Q: The target is a MoaD/ThiS family protein from Actinomycetota: MRVEIKPLYPLNKRVEGGWREFPEGSTPREILEALGFSPPEIREMRVAVDGALVDMDLPVNEGTTLVLMATLAGG

The starting nanobody, numbered sequentially, is: QVQLVESGGGSVQAGGSLRLSCAASGNTSSLLRVGWFRQGPGKEREGVASISISSGKAYYTDSVKGRFTISQDNAKNTIYLQMNSLKPEDTAMYFCAGLVSSYGYYYSGGSEAYWGRGTQVTVSS

Predicted structure:
């Protein structure tokens, strides 16, 4: 399964954006852990697809762009 | 690091069955999900099935639903792909890949997937 990772500022300083390959059925939470984010850090993040926030525990579809965002409240 | 080794490939007539194994070694506690991919002659690699290590929940692509079953044996750190009702179009090199958590290793290379070397499956008509 190919998924594009698009980290927004400041996450773009930790993760290079681009297309990556993941097992079919991978969730945003699993992808973020694989990208190096810890469970506490993930709690302060949001993921969007087509401008809408996604469920962190539901599978990502083939060819999707994941926009990664940090919450302002978490710093 | 995690190392993955596939086995169980071979030749079979259409309608037959094979069971592939993906044996994991090394830092297996970091595995999040193990998936099977395949690449047929002259084709791009495509996903087949995966299983969440923590929940045991399986996912299948439409082309294999109802014919293939993925399962895990945590005692042996091995993931199985049971392939039934095989078709000539299932002929491919089959790879397992592990999605690995890297938050404890995020400075050391943060690899999102670890690949085996592959096992050949050939289905004759």
């Amino acid at each position: 399964m190919r998924v594009e990772i698009k980290p927004l500022y400041p996450l773009n300083k930790r993760v290079e954006g681009g297309w990556r390959e993941f097992p079919e059925g991978s969730t945003p939470r699993e992808i973020l852990e694989a990208l190096g984010f810890s469970p506490p850090e993930i709690r302060e993040m949001r993921v969007a697809v087509d401008g809408a926030l996604v469920d962190m525990d539901l599978p990502v579809n083939e060819g999707t762009t994941l926009v990664l965002m940090a919450t302002l409240a978490g710093g | 690091q995690v190392q993955l080794v596939e086995s169980g490939g071979g030749s079979v007539q259409a309608g037959g069955s094979l069971r592939l194994s993906c044996a994991a070694s090394g830092n297996t506690s970091s595995l999040l999900r193990v998936g099977w991919f395949r690449q047929g002659p002259g084709k791009e690699r495509e996903g087949v099935a995966s299983i969440s290590i923590s929940s045991g929940k399986a996912y299948y692509t439409d082309s294999v639903k109802g014919r293939f079953t993925i399962s895990q044996d945590n005692a042996k750190n091995t993931i199985y792909l049971q392939m039934n009702s095989l078709k000539p179009e299932d002929t491919a090199m089959y790879f397992c890949a592990g999605l690995v958590s890297s938050y404890g290793y995020y400075y050391s290379g943060g690899s999102e997937a670890y690949w085996g070397r592959g096992t050949q499956v050939t289905v004759s008509s």

A: All structures and binding effects here are computed predictions, not measurements.

Q: Is Y59W, in the binder's CDR2, a predicted upgrade?

A: Yes, an upgrade, and it becomes the best design so far. Tyrosine lies against target E24, G25 and P59; tryptophan keeps only the first two. Its broader ring may cover that loop better. Elsewhere, binder S52 gains a hydrogen bond to target E30, while binder S102 loses one to target G36.

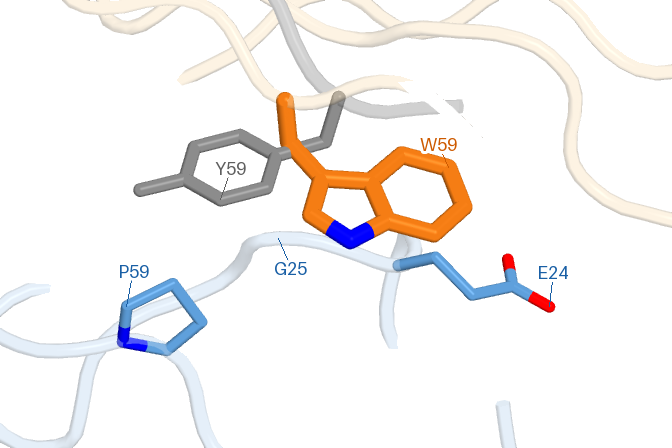
Y59W beside target E24, G25 and P59, with the old side chain gray, the new one orange and the target blue. In every panel, a dashed line is a polar contact in that particular model; the description keeps to bonds found in a majority of the models.

Q: In which direction does W59R push predicted binding?

A: Sharply downward, so tryptophan stays. Arginine reaches target G25 and P59 but leaves E24, and binder S52 loses its hydrogen bond. Despite the acidic neighbor, this spot seems to prefer an aromatic face to a flexible positive charge.

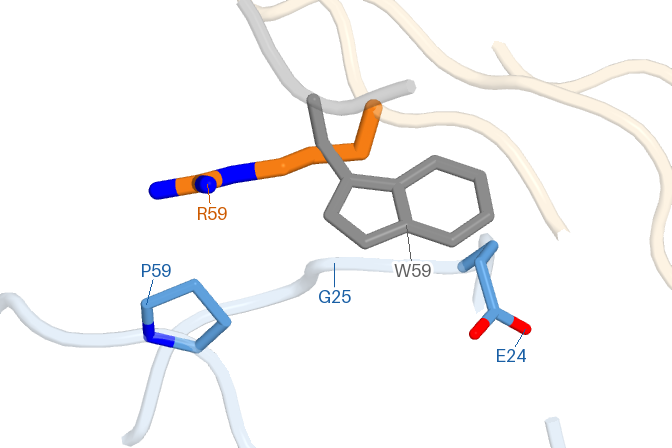
W59R with target E24, G25 and P59.

Q: True or false: L99V with S108R, both in CDR3, is expected to favor binding.

A: False; the pair is expected to disfavor it strongly. Leucine spans target F22, P23, E30 and A34, whereas the shorter valine reaches only F22 and P23. Arginine merely grazes target E16, where serine had no steady partner. Lost packing is a plausible cause, though neither replacement is isolated.

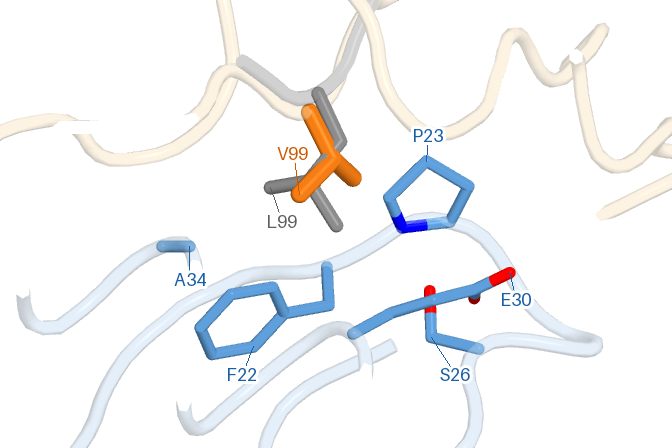
L99V with target F22, P23, S26, E30 and A34.

Q: Is Y107V with S111I predicted to bind better, worse or the same as the best design so far?

A: About the same, and neither is kept. Valine gives up tyrosine's faint touch on target L35. Isoleucine settles against target E21, F22 and P23, where serine had no lasting contact. Added contact evidently need not bring a net gain.

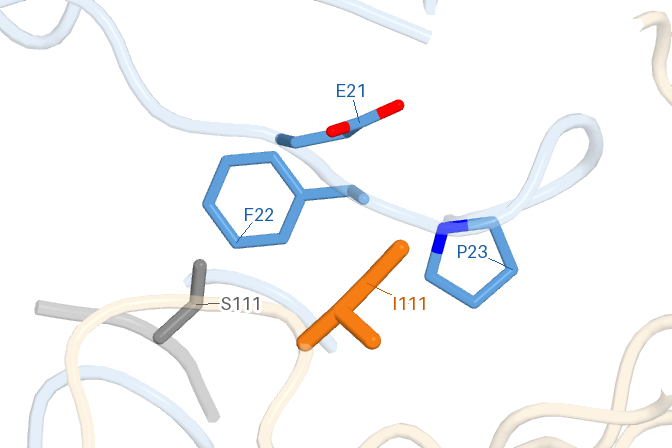
S111I near target E21, F22 and P23, with the old binder laid onto the new pose.

Q: Is W59Y with V100Y deleterious to modelled binding?

A: Yes, deleterious. Tyrosine 59 regains target P59, but binder S52 again lacks its bond to target E30. Tyrosine 100 only brushes target E33 and A34, much as valine brushed A34. Undoing the first trial's gain could be explanation enough.

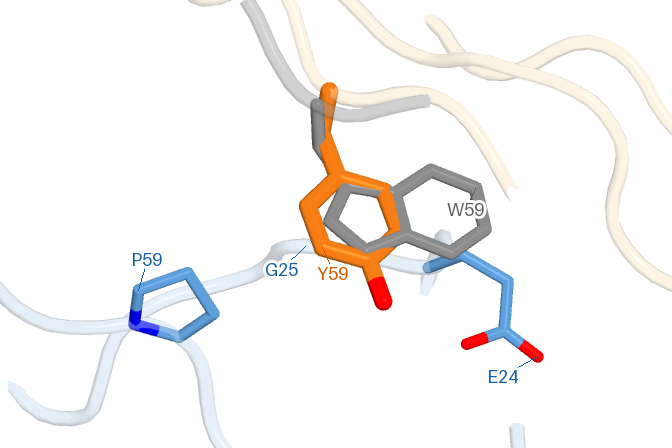
W59Y with target E24, G25 and P59.

Q: What is the predicted effect of S101E, in CDR3?

A: Strongly negative. Serine nestles against target E33, while glutamate only skims E33 and A34. Putting a negative charge beside this acidic helix probably causes repulsion.

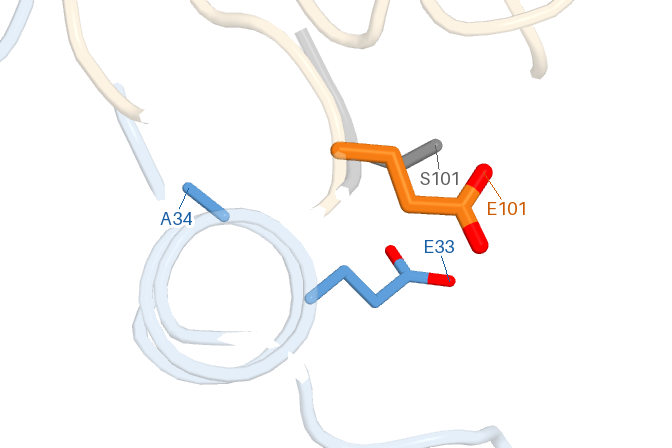
S101E with target E33 and A34.

Q: Is Y107Q with S108W an upgrade in the predictions?

A: No, a large downgrade, with no reliable placement on the target. The original tyrosine only grazes target L35 and the serine has no steady contact, so lost contacts explain little. The pair might disturb CDR3's shape.

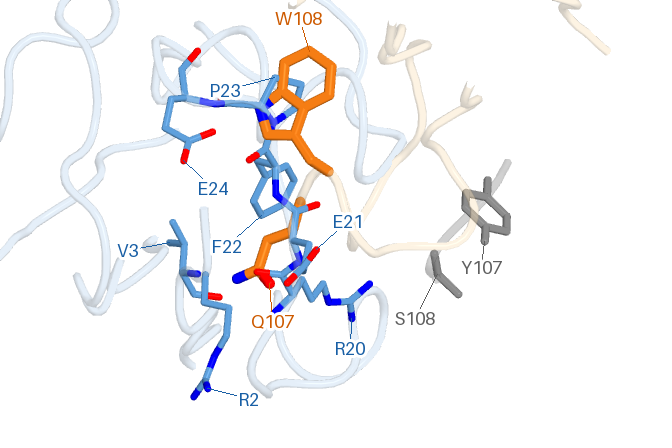
Y107Q and S108W near target R20 through E24, with the variant laid onto the earlier pose.

Q: Which way does S101D move computed binding?

A: Far downward. Serine's contact with target E33 gives way to an uncertain binding arrangement. Both long and short acidic side chains fare badly here, which suggests that charge is the problem.

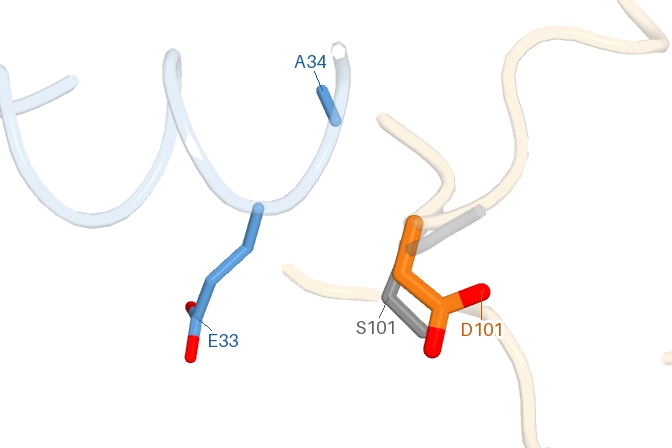
S101D with target E33 and A34.

Q: True or false: S50I in CDR2 with G110Y in CDR3 is predicted to favor binding.

A: False; it is predicted to be much worse, and the complex cannot be modelled with confidence. Serine 50 hydrogen-bonds to the backbone of target E24, which isoleucine's side chain cannot do. Glycine 110, lightly touching target R20, also becomes a bulky ring. Either could be responsible.

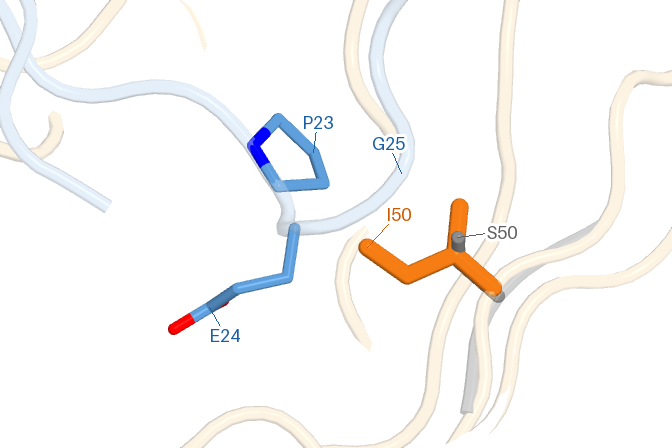
S50I near target P23, E24 and G25, with the variant laid onto the earlier pose.

Q: Is S50P with Y107V expected to bind better, worse or the same?

A: Far worse, again without a dependable pose. Proline lacks serine's hydroxyl for bonding to target E24 and may distort the binder's strand. Y107V removes a ring that only skims target L35 and was tolerated alongside S111I, so suspicion falls mainly on proline.

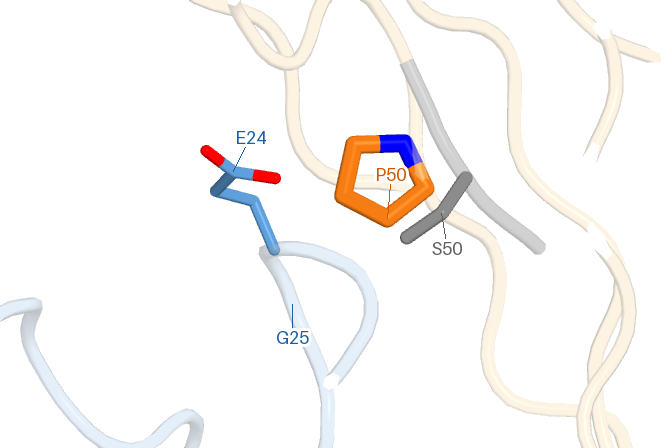
S50P near target E24 and G25, with the variant laid onto the earlier pose.

Q: Is L32T in CDR1 with Y103F in CDR3 deleterious to predicted binding?

A: Yes, severely, and the binder's placement becomes uncertain. Leucine rests on target E33 and A34, and tyrosine lies along target G36, F37, S38 and P39. Threonine shortens the hydrophobic reach and phenylalanine removes a hydroxyl, but their effects cannot be separated.

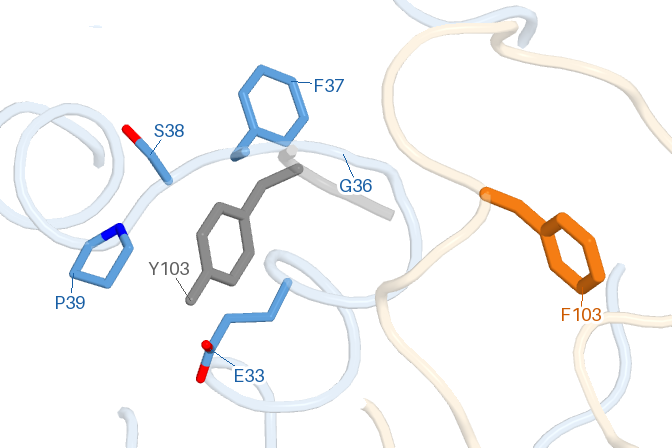
Y103F near target E33 and G36 through P39, with the variant laid onto the earlier pose.

Q: What effect is S108K with A113L, both in CDR3, expected to have?

A: Strongly positive, and both join Y59W in the best design so far. Leucine reaches target E21, F22 and P23, which alanine did not, and binder E112 gains contact with target A34. Lysine, like serine, has no steady partner. Covering that largely nonpolar patch is the likelier cause, though lysine's charge may also suit this acidic target.

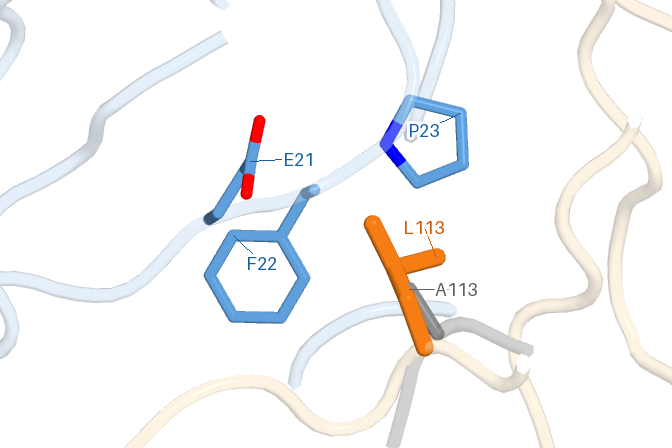
A113L with target E21, F22 and P23.

Q: Is L32N with G110K a predicted upgrade?

A: No, a downgrade. Leucine now covers target E30, E33 and A34. Asparagine keeps only E30, adding a hydrogen bond to its backbone, and lysine just brushes target A34, where glycine had no stable contact. The new bond may not repay the lost hydrophobic coverage.

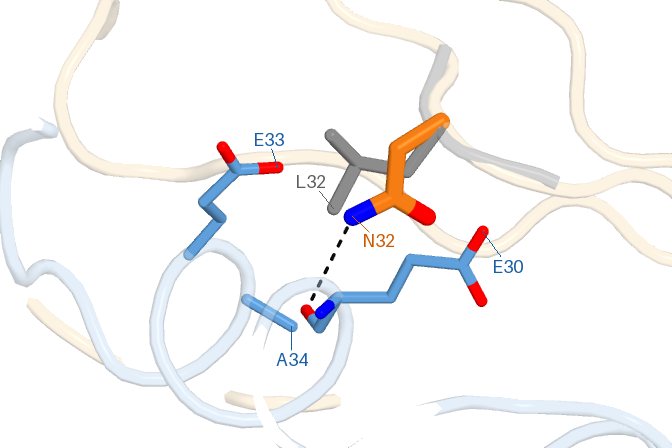
L32N with target E30, E33 and A34.

Q: In which direction does S111G push modelled binding?

A: Nowhere; it stays about put, and serine is retained. Glycine forms a backbone hydrogen bond with target A34 that serine lacked, but binder E112 loses its contact with that residue. The two changes may cancel.

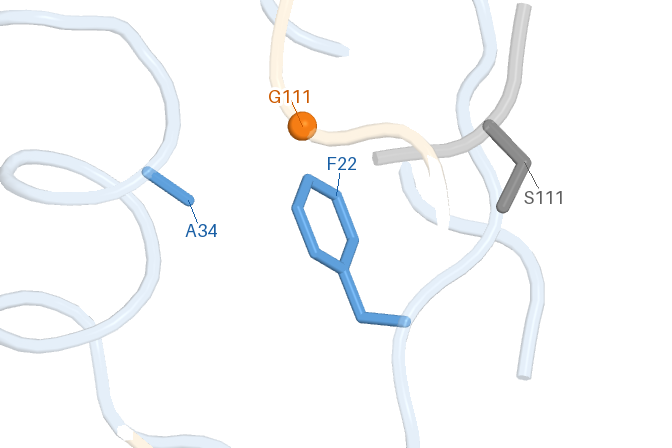
S111G near target F22 and A34, with the old binder laid onto the new pose.

Q: True or false: S102T with Y105N, both in CDR3, is expected to favor binding.

A: True, and both are carried forward. Threonine keeps serine's backbone hydrogen bond with target E33, adds bonds to the backbones of A34 and G36, and leans against A34. Its extra methyl may help seat the hydroxyl at the helix's end. Position 105 has no steady contact before or after, but its contribution cannot be excluded.

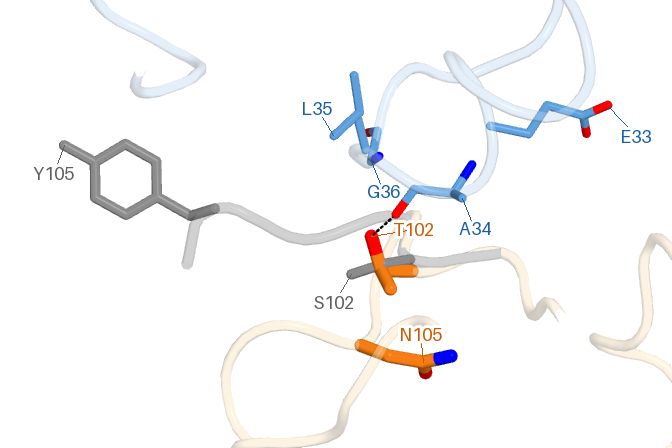
S102T and Y105N with target E33, A34, L35 and G36.

Q: Is L32A with L113V predicted to bind better, worse or the same?

A: Far worse. Alanine retains only a trace of contact with target E30, where leucine covered E30, E33 and A34. Valine meets target F22 instead of E21 and P23, and binder S52 loses its bond to target E30. Shortening both leucines probably loosens the fit, though their shares are unknown.

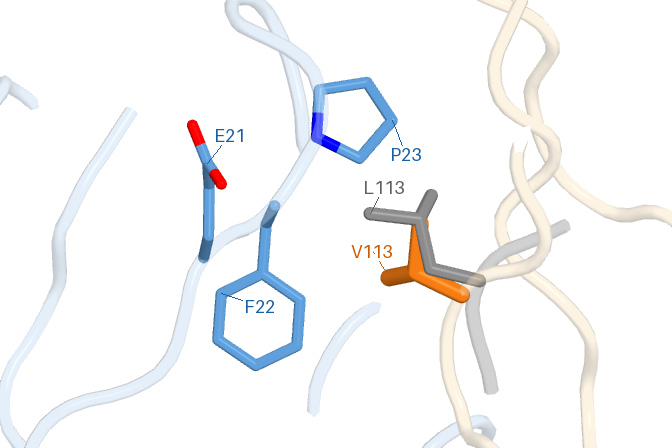
L113V with target E21, F22 and P23.

Q: Which design comes out best overall?

A: The one carrying Y59W, S102T, Y105N, S108K and A113L. It is predicted to bind far better than the start, with a confidently modelled interface: QVQLVESGGGSVQAGGSLRLSCAASGNTSSLLRVGWFRQGPGKEREGVASISISSGKAWYTDSVKGRFTISQDNAKNTIYLQMNSLKPEDTAMYFCAGLVSTYGNYYKGGSELYWGRGTQVTVSS

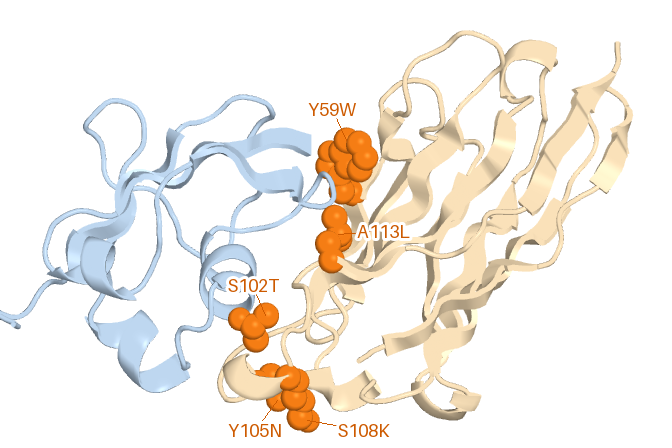
The whole final complex, with the target pale blue, the binder pale orange and side chains that differ from the start as orange spheres.

Q: What does this target want from a binder?

A: The predictions favor hydrophobic coverage of two neighboring areas, target E21 to G25 and the helix bearing E30, E33 and A34. The binder's tryptophan 59 and leucine 113 cover the first, leucine 32 the second, and leucine 99 bridges them. Support for the leucines comes from paired replacements, so it is less certain.

Small hydroxyl side chains supply hydrogen bonds: binder S50 to target E24's backbone, S52 to target E30, and T102 to the backbone at the helix's end, with binder Y103 resting beside target S38. Three salt bridges persist from the start, though no trial replaces their residues: binder R33 with target E30, binder R45 with target E21, and binder E112 with target R20.

The predictions disfavor acidic residues at binder position 101 and arginine at 59. More tentatively, they disfavor shortening the three leucines or removing the hydroxyl at 50. Extra contacts from position 111 bring no clear predicted gain.